# Shaping a minibinder for an Hsp90 ATPase activator homologue

The binder covers the edge of a β-sheet, together with neighboring helices and an N-terminal loop, on a surface that mixes nonpolar side chains with charged ones. The target is an Activator of Hsp90 ATPase homologue 1/2-like C-terminal domain-containing protein from Pseudomonadota.

Target sequence: MLAPDTFRMVRVLDADPATVWRYLTQADLRRQWFSGGTDATGFGETVELVFNHDELSADHAPYPPEYAKWKGAVGREKVIEFDPPHVFAISWDEGKEGVARFELDDAGGGRTRLTLTHSGITGPAPMADFGGGWHSHLAVLVGLLGGDKVRDFWVQHADSEARVAAAIATAG

Starting 69-residue minibinder: MKEEAKKILKEYKLDKPFEELEKSGADKEEIKEIAEFLELGDPIPPFMVDLDPESAKIVKEAVKELYLN

The predicted pose of the binder on its target:
């Protein structure tokens, strides 16, 4: 049987695994593509994730009205795996929506293959939400680490959500 | 060639998903349709996996070698 509760993304990044690891675990680097809050320093710790999307793209676009509620949103998640610089996994929605797991493999040439696997998602609506978010935020990370820059985060995010929703609808 | 293709799928953690798909009765046309989605750069039903373009091309060739020849 296929794994219907799972969303996965693979991205090749123009930085080595140790560098990408810091962008996952250090709040001052992580805030540049995903969330601020606290550093992740070991298995079993609680990591605070503080979201502010204003600074995620070159144009510093303001929040659209429908997303204003997410400015300053705070998540608190447990570190479930911590194997630097290769595996970082945290709970999602305090475990109610599974686990987000990052794997970092050496892709040669100073590059990393990042695999995000979010398993245990409870249905198609949360999958659309989480998948859209992962898709848009990883696009920002790609741009930070040598890829094409995201110029307007909310334009990217709308495209990301549309792509994930279409894939979910095709699976139905 | 099939051994290398299997290794590629394992590196992308897609070996088990495709094995499960085949075990569940998917035929070659169903597998071909999934492989064609890989090149579109969109999340792929039913796995909900999204690959960058370079990775998608590598994986698609491995799927063709293992399941579509």

Structures here are modeled, and every verdict on binding is a prediction rather than a measurement. At the start, binder M48, D50 and D52 form backbone hydrogen bonds with the target strand carrying R8 and V10. Each variant is compared with the parent, meaning the best design so far.

Variant 1. P46G outperforms the starting design in silico. The binder's loop proline rests against target L2, whereas glycine forms backbone hydrogen bonds with target D5 and T6. Glycine has the amide hydrogen and flexibility that proline lacks, which probably lets the strand pairing extend. Binder L40 and F47 gain packing, although D50 loses its hydrogen bond to target H135. G46 is carried forward.

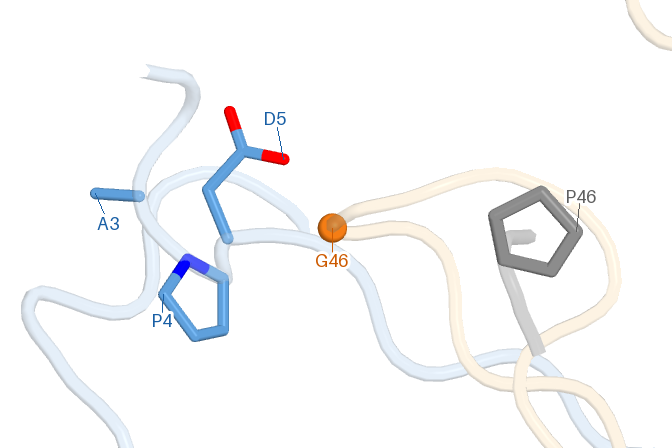
P46G near target A3, P4 and D5, with the old side chain gray, the new one orange and target residues blue. Throughout, dashed lines are the polar contacts of just the one model drawn; the text counts only contacts that most of the models share.

Variant 2. M48N ranks far lower than the parent. Methionine extends from the binder's strand to target F7, A167 and I168, and with asparagine the binder cannot be placed reliably. A short, polar amide is probably a poor fit for this nonpolar patch.

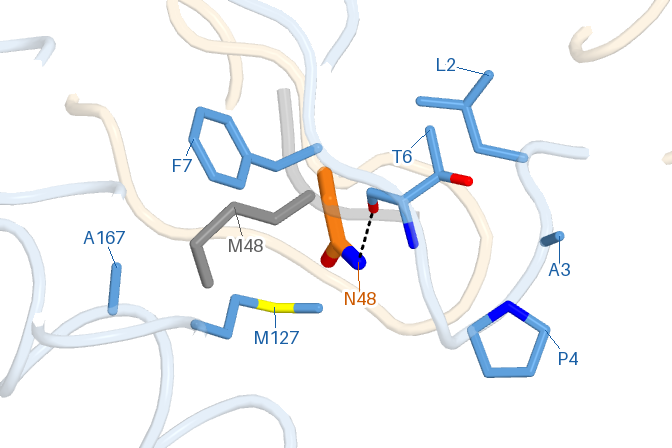
M48N with target residues including F7, M127 and A167.

Variant 3. D50E is expected to be a much weaker binder. This strand aspartate pairs its backbone with target R8 and V10 and forms a salt bridge with target R11. Glutamate keeps the charge but yields no dependable complex, suggesting that side-chain length matters here.

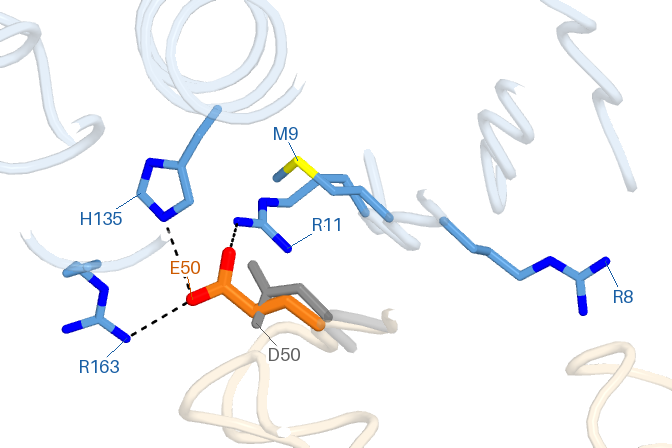
D50E beside target R8, M9, R11, H135 and R163.

Variant 4. D42F ranks far higher and becomes the parent. The loop aspartate lies against target A171, while phenylalanine only grazes target M127. Binder L40 also switches from target V164 to H135. Replacing a charge near nonpolar surface may be favorable, but these contacts do not explain so large a gain.

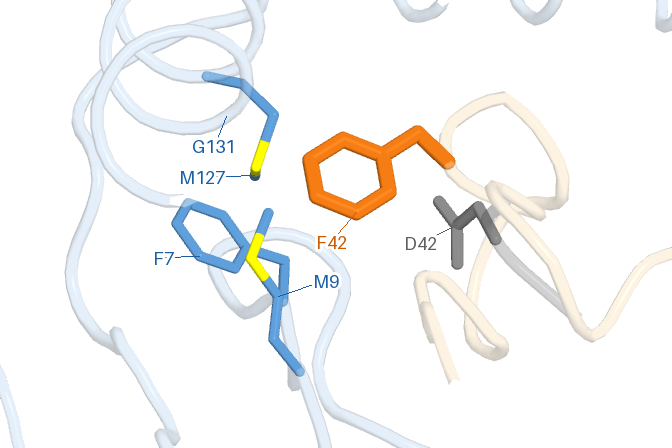
D42F with target F7, M9, M127 and G131.

Variant 5. P43D underperforms badly in silico. Neither residue keeps a contact with the target from this loop position, and binder L40 even gains packing on target V164. The contacts leave the loss unexplained, though proline's rigidity may help shape the loop.

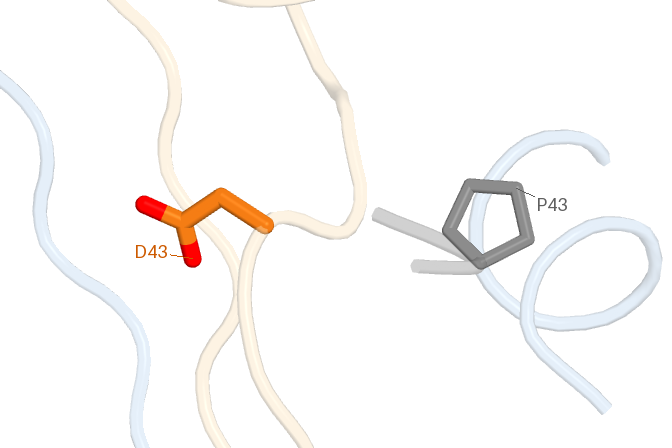
P43D, with no target residue close enough to draw.

Variant 6. S55F is expected to hurt greatly. Serine, in the binder's fourth helix, just brushes target V12, and the phenylalanine variant has no trustworthy binding geometry. There may be too little room for a ring.

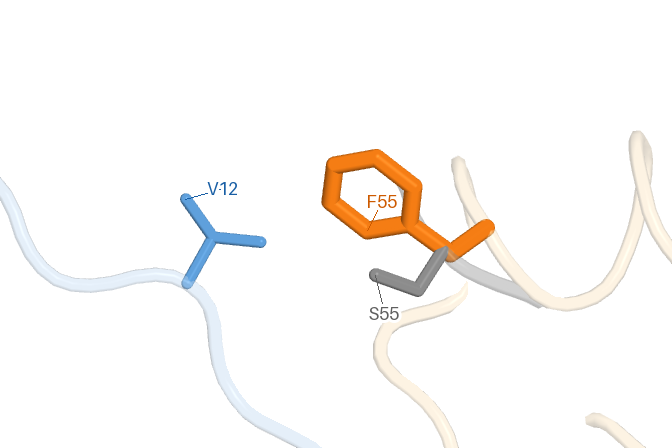
S55F next to target V12.

Variant 7. L40N ranks much lower. The loop leucine nestles against target H135 and R163, whereas asparagine makes only glancing contact with target R163 and A167. Histidine rings and arginine stems offer packing surfaces, which a hydrocarbon side chain probably uses better than an amide.

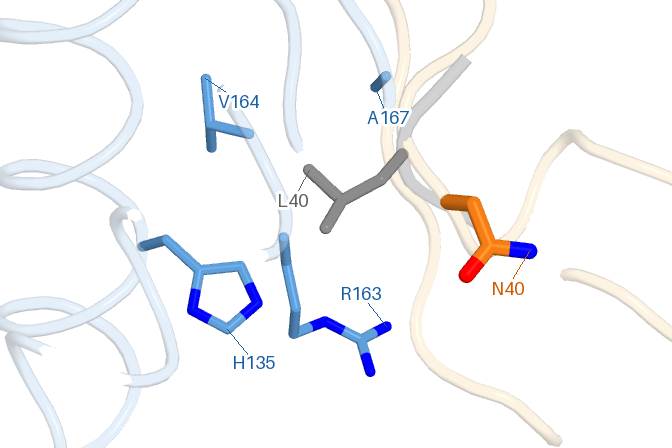
L40N among target H135, R163, V164 and A167.

Variant 8. L40R also falls far below the parent in the ranking. Arginine gives up leucine's packing on target H135 and only skims target R163, whose like charge may repel it. New contacts from binder F42, P45 and V49 do not compensate. Both replacements suggest that position 40 needs nonpolar packing.

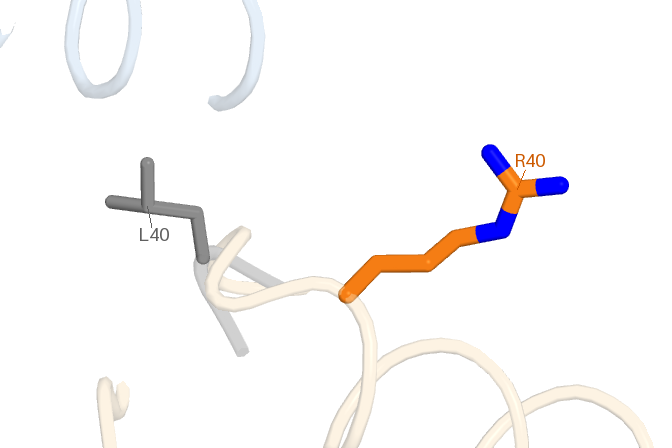
L40R, with no target residue within drawing range.

Variant 9. With K13G, the design is expected to bind much more weakly. The loop lysine lies along target E103 and forms a salt bridge with target D105, while glycine retains only the backbone hydrogen bond to target R8. The binder shifts and its L40 loses its packing, so lysine's hold on this acidic patch may help orient the whole binder.

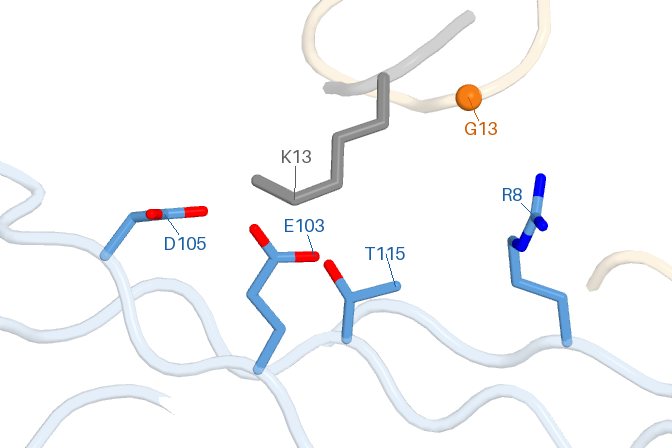
K13G with target R8, E103, D105 and T115.

Variant 10. D50M underperforms by a wide margin in silico. Methionine cannot reproduce aspartate's salt bridge to target R11, and no convincing complex emerges. Taken with D50E, this suggests that the site favors a side chain that is both short and acidic.

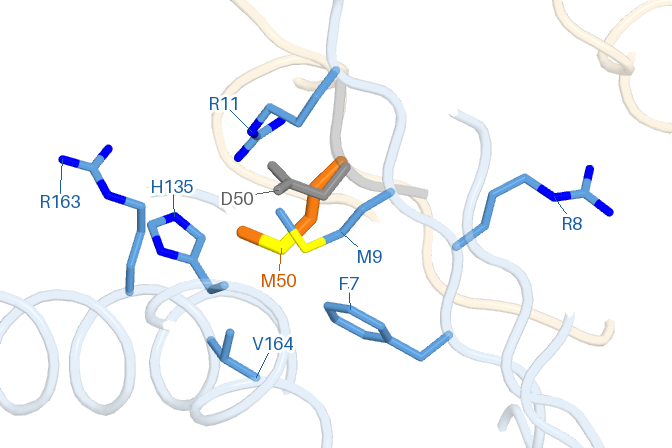
D50M with target residues including M9, R11 and H135.

Variant 11. I44F is expected to help, and it joins G46 and F42 in the parent. Neither isoleucine nor phenylalanine has a lasting target contact from this loop position. Nearby, however, binder F42 gains packing on target P4 and A167, and binder L40 on target V164. The new ring may act indirectly, settling the loop so that its neighbors fit better.

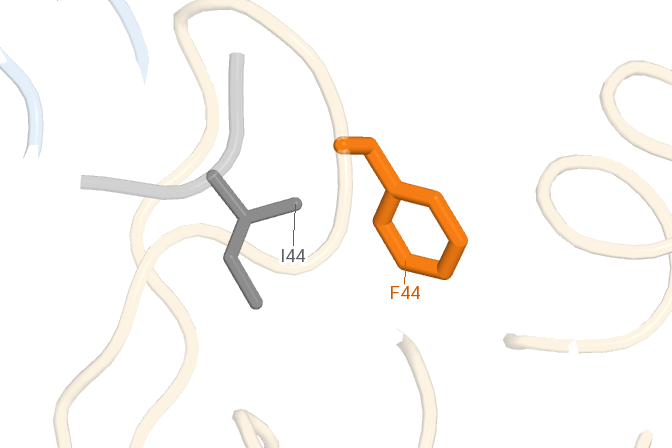
I44F, with no target residue near enough to show.

Variant 12. I58L ranks about level with the parent and is not kept. Both isomers sit in the binder's fourth helix without steadily touching the target, consistent with a neutral swap. Binder M48 gains contact with target A167, to no clear benefit.

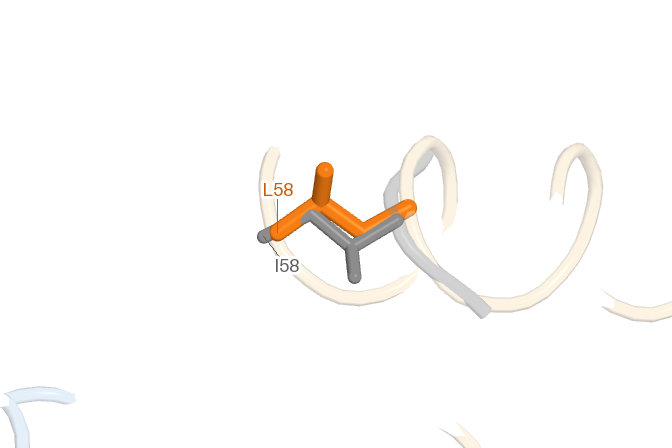
I58L, with no target residue in the close-up.

Variant 13. F37E performs much like the parent in silico, so F37 stays. Neither side chain engages the target consistently from this loop, and binder M48 again picks up target A167. Even a drastic chemical change can be tolerated outside the interface.

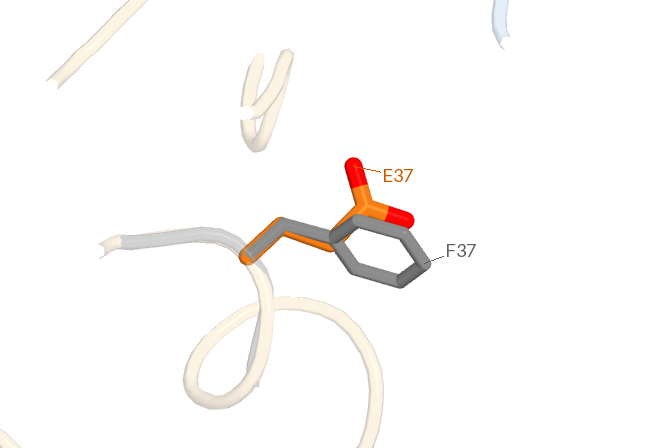
F37E, with no target residue close enough to appear.

Variant 14. Y12R is expected to hurt considerably. Tyrosine, in the binder's first helix, leans on target V10 and R113. Arginine instead brings a positive charge close to that same R113, and the binder moves. Lost packing and repulsion probably both contribute.

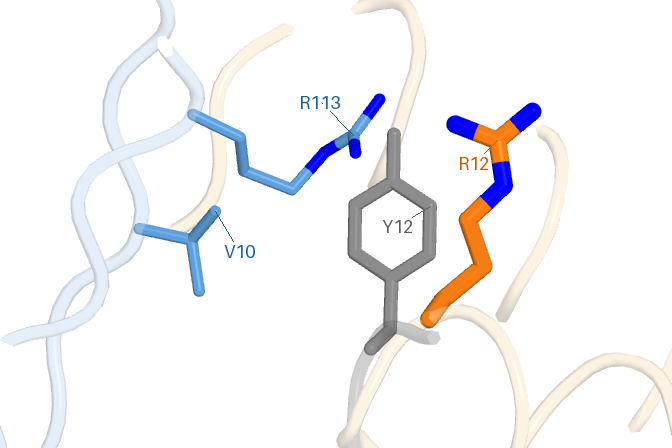
Y12R beside target V10 and R113.

Variant 15. G46P, which restores the starting residue, ranks far lower. Glycine's backbone pairs with target D5 and T6, whereas proline now leaves the binder's placement uncertain. This agrees with the first variant: proline probably obstructs the extended pairing.

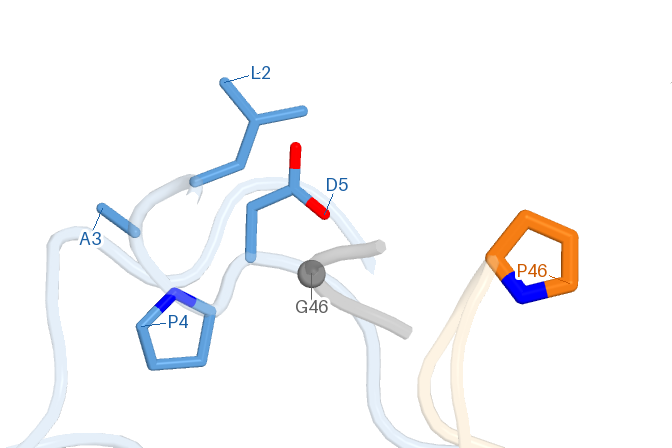
G46P near target L2, A3, P4 and D5.

Variant 16. V49A strongly underperforms in silico. Valine, in the binder's strand, has only slight contact with target R8, yet alanine gives no reliable bound model. That contact hardly explains the loss; β-branched valine may instead stabilize the strand's shape.

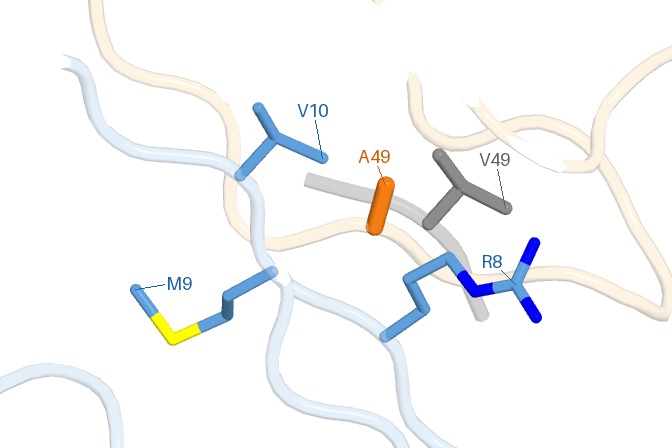
V49A alongside target R8, M9 and V10.

The best design overall is P46G+D42F+I44F, which ranks far higher than the start and has a confidently predicted interface.

Final sequence: MKEEAKKILKEYKLDKPFEELEKSGADKEEIKEIAEFLELGFPFPGFMVDLDPESAKIVKEAVKELYLN

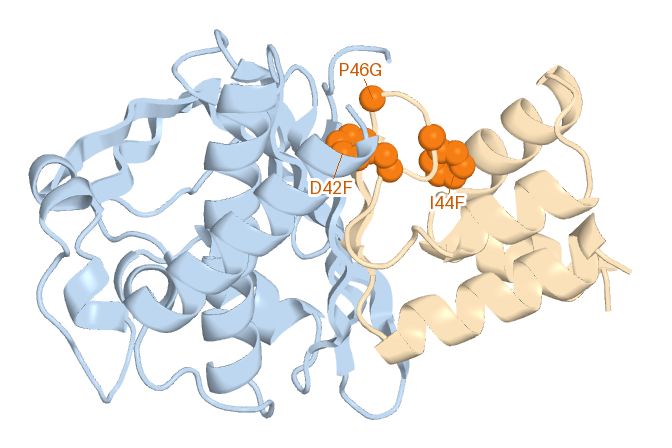
The whole final complex, with the target pale blue, the binder pale orange and side chains that differ from the start as orange spheres.

The predictions favor a binder that extends the target's sheet, with the backbones of binder G46, M48, D50 and D52 pairing along target D5, T6, R8 and V10. Within that binder stretch, they prefer flexible glycine at 46, nonpolar methionine at 48, strand-forming valine at 49 and short, acidic aspartate at 50, facing target R11. Binder F47 and L51 add packing, though neither is varied.

Around the strand, the models favor hydrophobic binder residues at 40 and 42, with F42 finally resting on target P4, A167, I168 and A171, perhaps supported by binder P43 and F44. They also favor an aromatic residue at binder position 12 and a lysine at 13 that reaches target D105. The binder changes they argue against are proline at 46, polar side chains at 40 or 48, aspartate at 43, longer side chains at 50, a bulky ring at 55, and positive charge beside target R113 or R163.